# Mutations in a nanobody modelled against a cyanobacterial DUF2808 protein

## The starting design

The starting design was a nanobody (VHH) directed at a DUF2808 domain-containing protein from Cyanophyceae. Nothing was measured in a laboratory: all structures were predicted, and each effect was judged from the modelled interface.

Target sequence: MEFRPSDRLLALLASTHGPMSDSHINVGPIACRLSQLTVFTNDANPPFSETVLQSHQPFSLKVIVEFSGPGAIALMPLAPAIQVEFYTKPLSPETGTILGSIQVNTRPDVLMYEPTINLGTPLSIGLRPKTIYRIGAVLRVGALDWPSLITGYTEEVTVEIYARVERSK

Starting binder sequence: EVKLVESGGGLVQPGGSLRLSCAASGSILSLEDMGWYRQTPGKQRDLVADIDDRRDIKYGDSVKGRFTISRDNTKNTVYLQMNSLKPEDTAVYYCYGDFEDGPVYWGQGTQVTVSS

Folding the sequences together gives this model.
Amino acid sequence: MEFRPSDRLLALLASTHGPMSDSHINVGPIACRLSQLTVFTNDANPPFSETVLQSHQPFSLKVIVEFSGPGAIALMPLAPAIQVEFYTKPLSPETGTILGSIQVNTRPDVLMYEPTINLGTPLSIGLRPKTIYRIGAVLRVGALDWPSLITGYTEEVTVEIYARVERSK
Amino acid sequence: EVKLVESGGGLVQPGGSLRLSCAASGSILSLEDMGWYRQTPGKQRDLVADIDDRRDIKYGDSVKGRFTISRDNTKNTVYLQMNSLKPEDTAVYYCYGDFEDGPVYWGQGTQVTVSS
């Protein structure tokens, strides 16, 4: 199974070889922080991001998008789209692949959002067993068909995919 | 190159049975895991059953007790016996095979439809 990433986004990410830091974006009186990319398998609120996934175990990704600054409250009722694309890349130099995306519109008086996707099992979406992947997220705030008002990205996290737990004799 | 060829899908009434087969051919001397996933329209692929070369078996929760996976290592073939079929078992069933330290191979899928 192959995923088709956004050409612009992947071209930018493909030029990067090391881990990227979480974005903190300022546009006039609006600040936006994209952080805490989390890989998890069971609970909606896990204490830590998983560093190991079983190849047949469904998993999820989430990120925190937090707005602040004097303009942020005014922006929320305008309901721009928060679009988050989650991507993966194996150890370099390969081009990254989109794992999935989610859109959430802002709401009045809400400044913190946790866009979350459920991805099925690593095997089913093309993550090979016994392979290490880096996972990241890219944020766009605005309209899907027009240039984004805010863009940013997370620090990447590393996960290893295990085939299965074997029993000792 | 490894090819996976699925067979045995079709239409069956609720309560009925089907047996799926998936034969691996080509350069296949070191397959570790074989098994089945299924996908309903608009949904993600779900694990149905997995069996490794040491006969350790894992089933998806919704099929335990009704489906049985087995494997013939001399023919590099995996079988899925599906009993007590329900309408919610309607899906495309995909066979897969996993090499030690190599790629994962998928079949093209076979349709199973459970309908009155």

Residues are numbered sequentially along each chain, without an antibody numbering scheme.

The binder met the target with both its loops and its framework. In CDR2, Asp50, Asp52 and Asp56 formed salt bridges with Arg164, in a target loop. Another target loop residue, His56, received hydrogen bonds from the binder's Tyr37, Asp50 and Tyr96 and rested against its Leu47. The target's helical Leu123 was covered by the binder's Tyr37, Tyr96, Val104 and Trp106. Framework Gln44 hydrogen-bonded to the backbone of a target strand, and CDR1 Glu32 paired with target Lys130.

Each mutant was made from the running best, initially this design, and compared with it. All mutations were in the binder.

## Mutant 1: aspartate 33 to glutamine, aspartate 50 to glutamate, aspartate 52 to glutamine

These mutations in the binding region were predicted to strongly disfavor binding. Asp50 and Asp52 had both paired with target Arg164, which Asp33 in CDR1 only grazed. The mutant could not be placed reliably on the target. Removing two negative charges and lengthening a third acidic side chain may have upset the pairing, but the effects could not be separated.

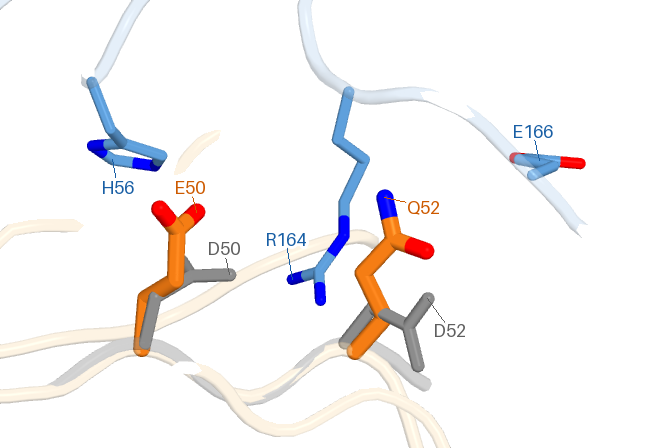
Aspartate 50 to glutamate and aspartate 52 to glutamine, overlaid on the earlier pose near target His56, Arg164 and Glu166, with old side chains gray, new ones orange and target residues blue. Here and below, any dashes link polar atoms that lie close in one sampled model; a bond that most other predictions lack is treated as absent in the text.

## Mutant 2: aspartate 52 to leucine

This variant showed much poorer predicted binding, and its position on the target was uncertain. Leucine cannot form the salt bridge that Asp52 made with target Arg164, so the interface as it then stood may have depended on that pairing.

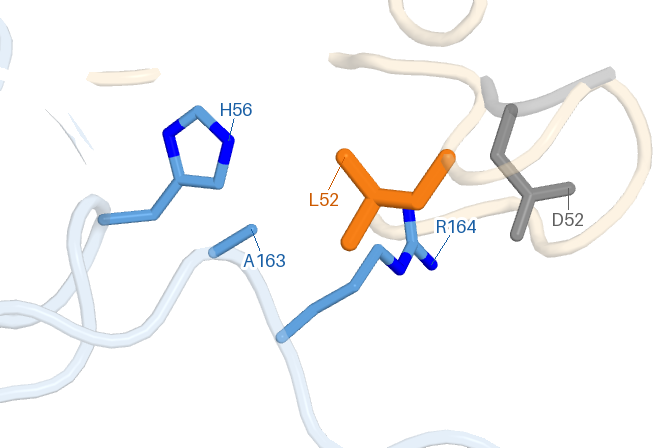
Aspartate 52 to leucine, overlaid near target His56, Ala163 and Arg164.

## Mutant 3: aspartate 50 to glutamine

For this binder, the mutation was predicted to hinder binding severely. Asp50 had linked two target residues, hydrogen-bonding to His56 and pairing with Arg164. Glutamine is longer and uncharged, and the model found no dependable docking for it, suggesting that the short carboxylate suited this spot.

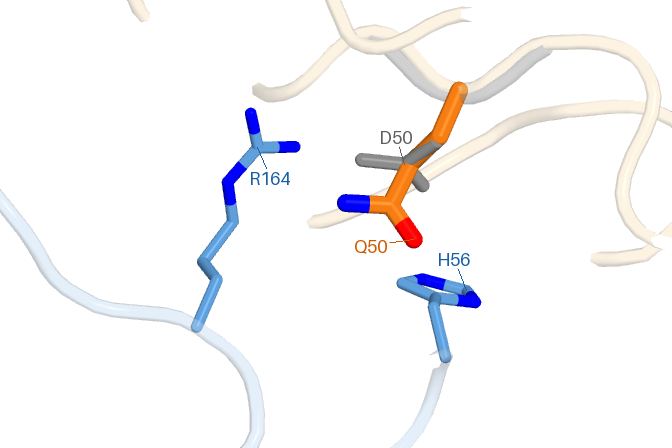
Aspartate 50 to glutamine, overlaid near target His56 and Arg164.

## Mutant 4: aspartate 52 to leucine, lysine 58 to leucine

The variant's modelled engagement with the target faded sharply, leaving no trustworthy complex. Lys58 in CDR2 had only brushed target His56 and Arg164. Leu52 alone had already caused a large drop, so this showed only that Leu58 did not rescue it.

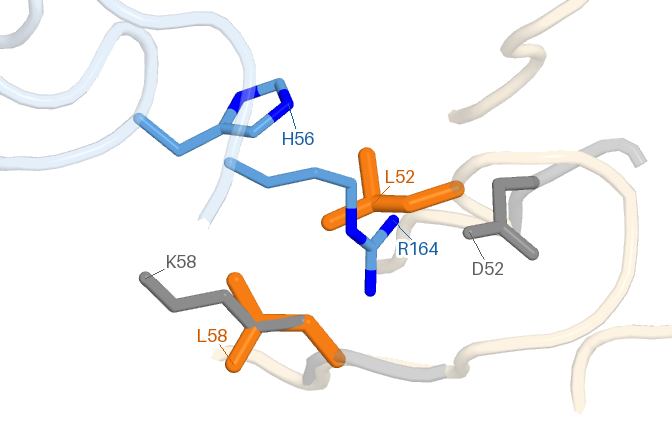
Aspartate 52 to leucine and lysine 58 to leucine, overlaid near target His56 and Arg164.

## Mutant 5: tyrosine 96 to asparagine

This CDR3 mutation was predicted to strongly disfavor binding. Tyr96 had lain against target His56 and Leu123 and hydrogen-bonded to the histidine. The mutant's placement was unresolved, but asparagine was probably too short and polar to span both residues.

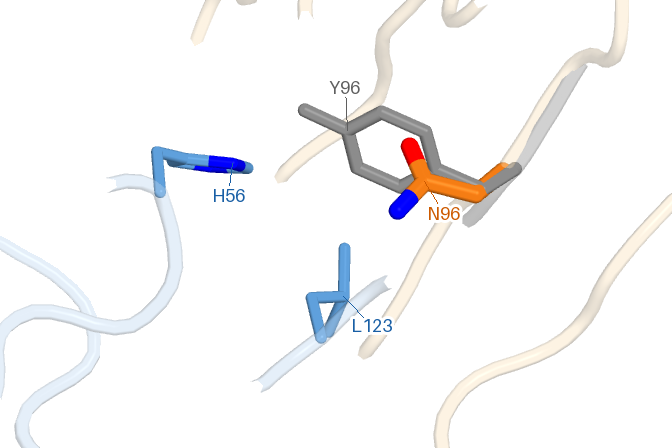
Tyrosine 96 to asparagine, overlaid near target His56 and Leu123.

## Mutant 6: aspartate 33 to tryptophan

The tryptophan variant showed far poorer computed binding and no reliable docking. Asp33's faint contacts with target His56 and Arg164 did not explain so large a loss. Added bulk or lost charge beside those residues may have been responsible.

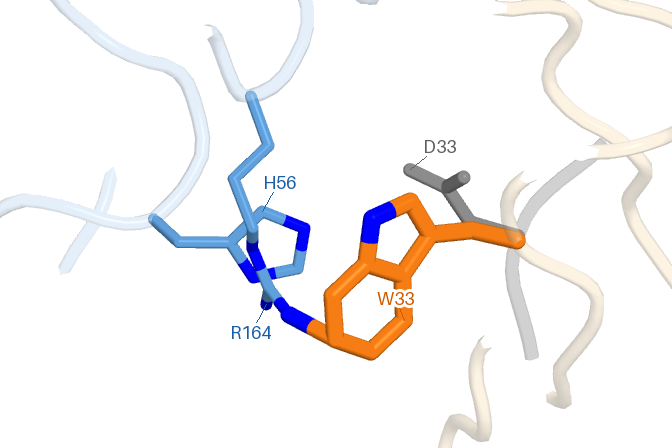
Aspartate 33 to tryptophan, with target His56 and Arg164.

## Mutant 7: isoleucine 51 to glutamine, aspartate 52 to tyrosine

This CDR2 pair was predicted to hinder binding, and the complex was poorly defined. Ile51 had scarcely reached target Arg164, while Tyr52 could not reproduce the aspartate's salt bridge to it. Either mutation could have contributed.

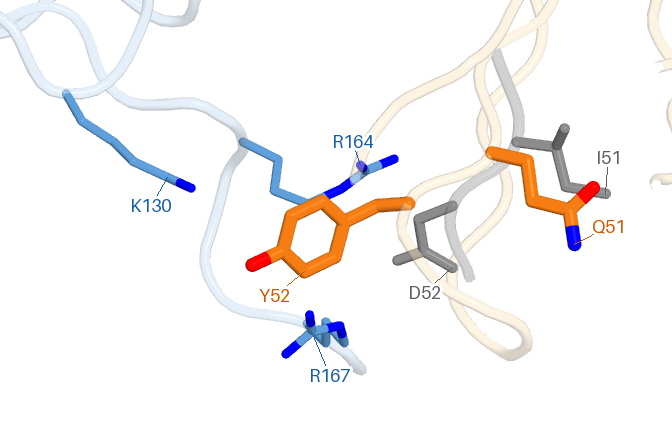
Aspartate 52 to tyrosine and isoleucine 51 to glutamine, with target Lys130, Arg164 and Arg167.

## Mutant 8: tyrosine 96 to phenylalanine

Predicted engagement fell steeply, and no convincing binding mode emerged. Phenylalanine retained the ring but lacked the hydroxyl, the likely source of Tyr96's hydrogen bond to target His56. An aromatic ring alone appeared insufficient.

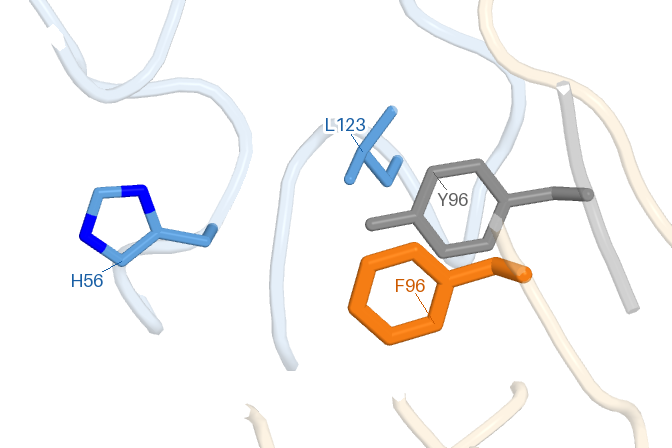
Tyrosine 96 to phenylalanine, with target His56 and Leu123.

## Mutant 9: lysine 58 to valine, tyrosine 96 to lysine, glutamate 100 to tryptophan

Together these mutations heavily disfavored modelled binding and left the docking uncertain. Lys58 had made little contact, and Glu100 in CDR3 had only skimmed target Lys130. Trading the Tyr96 ring for a charge beside target Leu123 was a plausible cause, though it was not isolated.

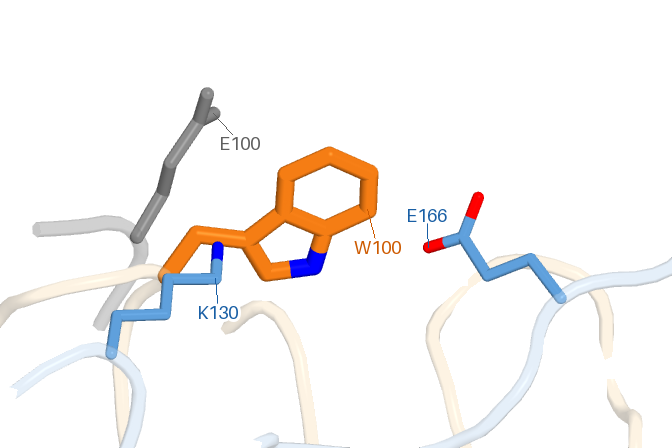
Glutamate 100 to tryptophan, overlaid near target Lys130 and Glu166.

## Mutant 10: aspartate 52 to glutamate, tyrosine 96 to tryptophan

This variant showed much poorer predicted binding and could not be positioned with confidence. Both mutations kept the general chemistry but enlarged the side chain. Glutamate may have misplaced the charge facing target Arg164, or tryptophan may have fitted badly against target His56 and Leu123.

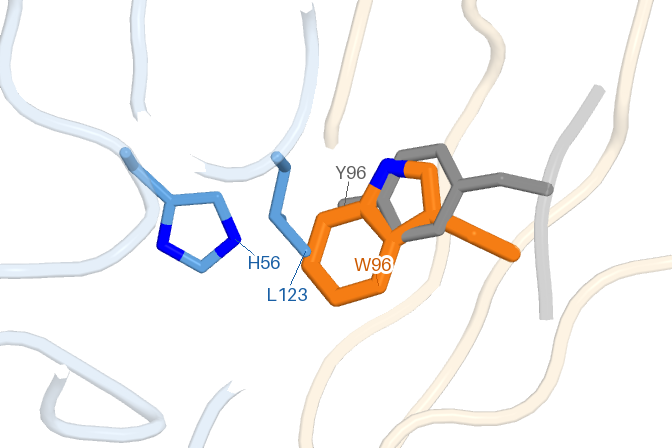
Tyrosine 96 to tryptophan, with target His56 and Leu123.

## Mutant 11: isoleucine 28 to threonine

This CDR1 mutation was predicted to be roughly binding-neutral and was not retained. Neither side chain touched the target consistently. The binder's Asp56 lost its packing against target Arg164, with little apparent cost.

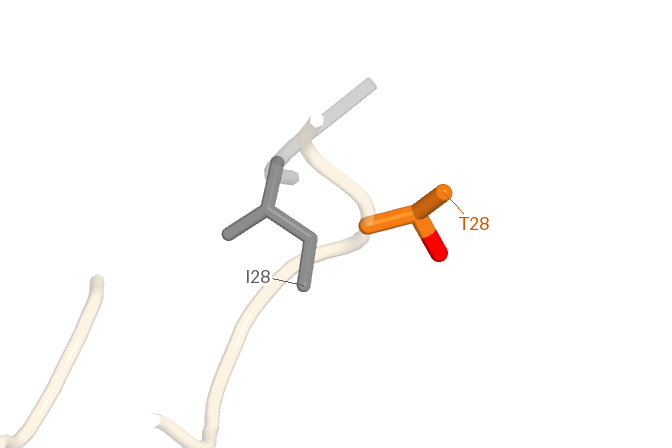
Isoleucine 28 to threonine, with no target residue near enough to be drawn.

## Mutant 12: aspartate 33 to glutamate, aspartate 98 to isoleucine, glutamate 100 to aspartate

The variant's predicted engagement intensified, and it became the running best. Glu33, one carbon longer than aspartate, hydrogen-bonded to target His56. In CDR3, Ile98 settled against target Pro129, a nonpolar ring that Asp98 had hardly reached, while Asp100 made no lasting contact. The binder's Val104 gained contact with target Gly126, and its Glu32 lost the salt bridge to target Lys130. Longer reach at 33 and hydrophobic matching at 98 were both plausible contributors, but neither was tested alone.

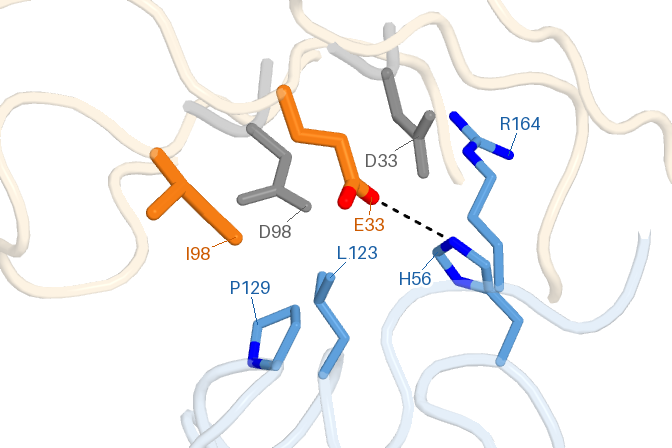
Aspartate 33 to glutamate and aspartate 98 to isoleucine, with target His56, Leu123, Pro129 and Arg164.

## Mutant 13: tyrosine 96 to leucine

The mutation was predicted to strongly disfavor binding, with no dependable complex. In the running best, Tyr96 rested on target Leu123 but no longer hydrogen-bonded to target His56. That bond therefore could not explain every loss at this position, and tyrosine's overall shape probably mattered too.

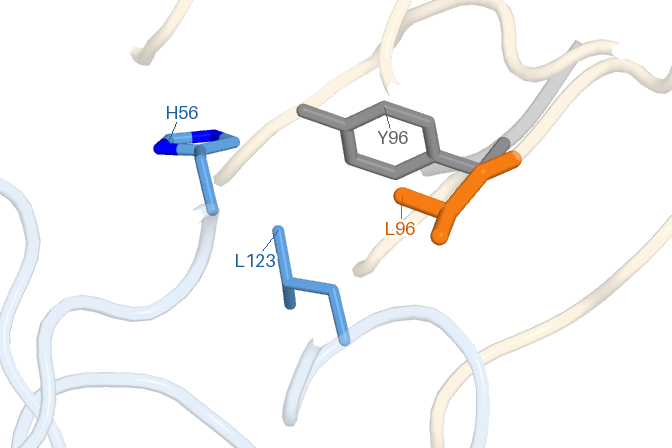
Tyrosine 96 to leucine, with target His56 and Leu123.

## Mutant 14: glutamate 33 to leucine, isoleucine 57 to valine, lysine 58 to arginine

This variant showed far poorer computed binding, and its orientation was unresolved. Leu33 could not keep the glutamate's hydrogen bond to target His56. Ile57 had made no consistent contact, and Lys58 had only grazed target Gln54, His56 and Arg164. The lost bond or a bulkier cation near Arg164 could have accounted for the drop.

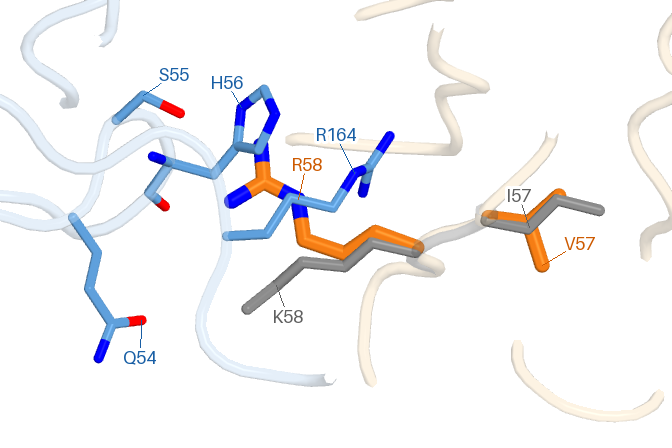
Lysine 58 to arginine and isoleucine 57 to valine, overlaid near target Gln54, Ser55, His56 and Arg164.

## Mutant 15: aspartate 52 to leucine

For this binder, the mutation was predicted to help binding, and it was carried forward. Leu52 gave up the salt bridge but stayed against target Arg164, whose side chain offers nonpolar surface as well as charge. The binder's Glu32 regained its salt bridge to target Lys130, Lys58 met target Arg164, and Ile98 reached target Leu123. Contacts of binder Val104 with target Gly126 and binder Trp106 with target Ser124 were lost.

The same mutation had been very damaging in mutant 2. The intervening changes at 33, 98 and 100 may have anchored the binder well enough to make this salt bridge dispensable.

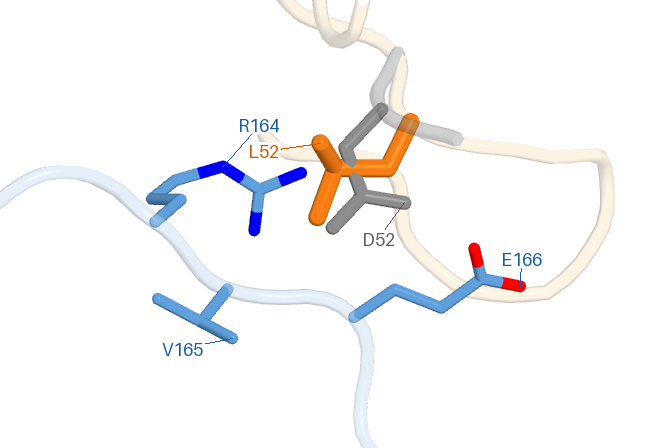
Aspartate 52 to leucine, overlaid near target Arg164, Val165 and Glu166.

## Mutant 16: isoleucine 57 to threonine, lysine 58 to leucine

Modelled engagement strengthened, and both mutations entered the running best. Thr57, like isoleucine, only brushed target Arg164. Leu58 lay against both target His56 and Arg164, whereas lysine had packed against the arginine alone. The binder's Arg54 gained packing and a backbone hydrogen bond with target Glu166, although its Asp56 came close to that same negative charge. Removing a cation beside Arg164 may have helped, but only in a suitable background, since Leu58 had not rescued mutant 4.

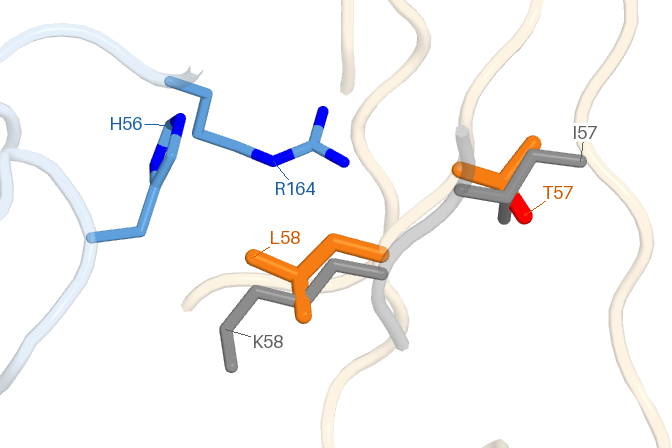
Lysine 58 to leucine and isoleucine 57 to threonine, with target His56 and Arg164.

## Mutant 17: isoleucine 51 to tyrosine, leucine 52 to glutamine

These mutations were predicted to disfavor binding. Position 51 stayed marginal to the interface. Leu52 had covered target Arg164, Val165 and Glu166, but Gln52 merely skimmed the arginine. The binder also lost Arg54's contacts with target Glu166 and Asp56's salt bridge to target Arg164. Poorer nonpolar packing may have loosened CDR2, though an effect of Tyr51 could not be excluded.

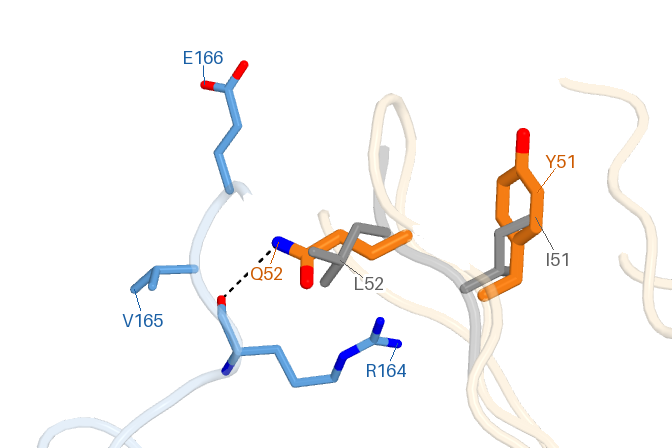
Leucine 52 to glutamine and isoleucine 51 to tyrosine, with target Arg164, Val165 and Glu166.

## Mutant 18: aspartate 53 to threonine, threonine 57 to alanine, aspartate 100 to threonine

This variant showed essentially unchanged predicted binding and was not adopted. Thr53 in CDR2 gained a backbone hydrogen bond to target Glu166, and Ala57 remained peripheral. Thr100 kept the backbone hydrogen bond to target Lys130 that Asp100 had by then formed. The binder's Glu33 gained a bond to the target's Arg164 backbone, while its Asp56 moved away from target Glu166 but lost a bond to the target's Arg167 backbone. Gains and losses may have cancelled.

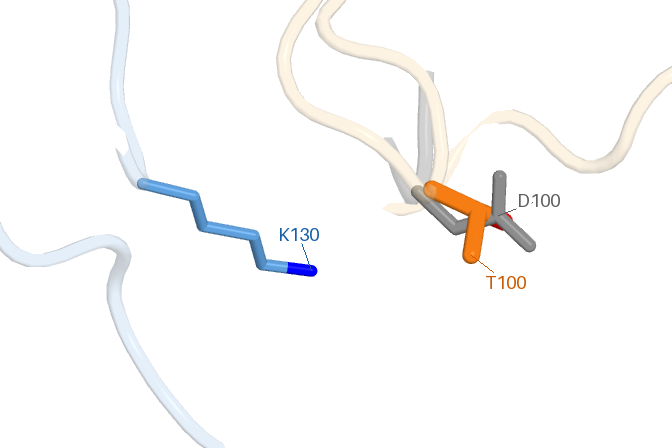
Aspartate 100 to threonine, with target Lys130.

## The best design

Mutant 16 was the best design overall, with a confidently modelled interface and far better predicted binding than the start. It carried Glu33, Leu52, Thr57, Leu58, Ile98 and Asp100.

Final binder sequence: EVKLVESGGGLVQPGGSLRLSCAASGSILSLEEMGWYRQTPGKQRDLVADILDRRDTLYGDSVKGRFTISRDNTKNTVYLQMNSLKPEDTAVYYCYGIFDDGPVYWGQGTQVTVSS

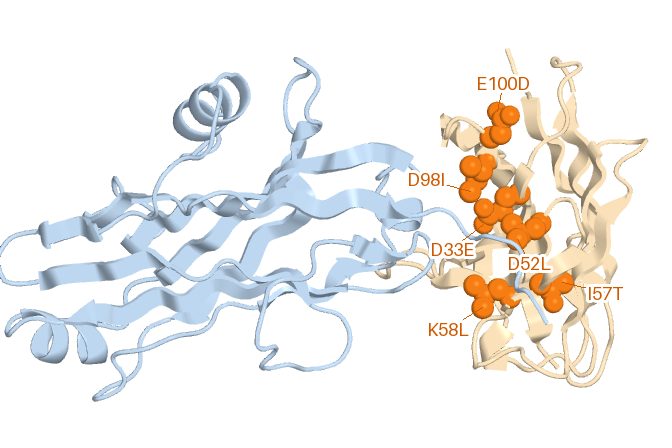
The final complex, with the target pale blue, the binder pale orange and side chains that differ from the start as orange spheres.

## What the predictions favor for this target

Around target His56, the predictions favor hydrogen-bonding side chains at binder positions 33, 37 and 50 (glutamate, tyrosine and aspartate), with leucines at 47 and 58 alongside. Target Leu123 and Pro129 appear to suit a hydrophobic cover, supplied by the binder's Tyr37, Tyr96, Ile98, Val104 and Trp106. Of these, only 96 and 98 were varied.

At the target loop from Arg164 to Arg167, the predictions favor a mixture of charge and packing: binder Asp50 and Asp56 for salt bridges, with Leu52 and Leu58 for nonpolar contact. Leu52 was beneficial only after the changes at 33, 98 and 100. At the edges, the best design paired binder Glu32 with target Lys130 and bonded binder Gln44 to the backbone of target Gly120, while binder positions 28, 53, 57 and 100 appeared more tolerant.

The predictions argue against replacing Tyr96 or Asp50, placing bulky or nonpolar side chains at 33, and giving up Asp52's salt bridge before the rest of the interface can support its loss.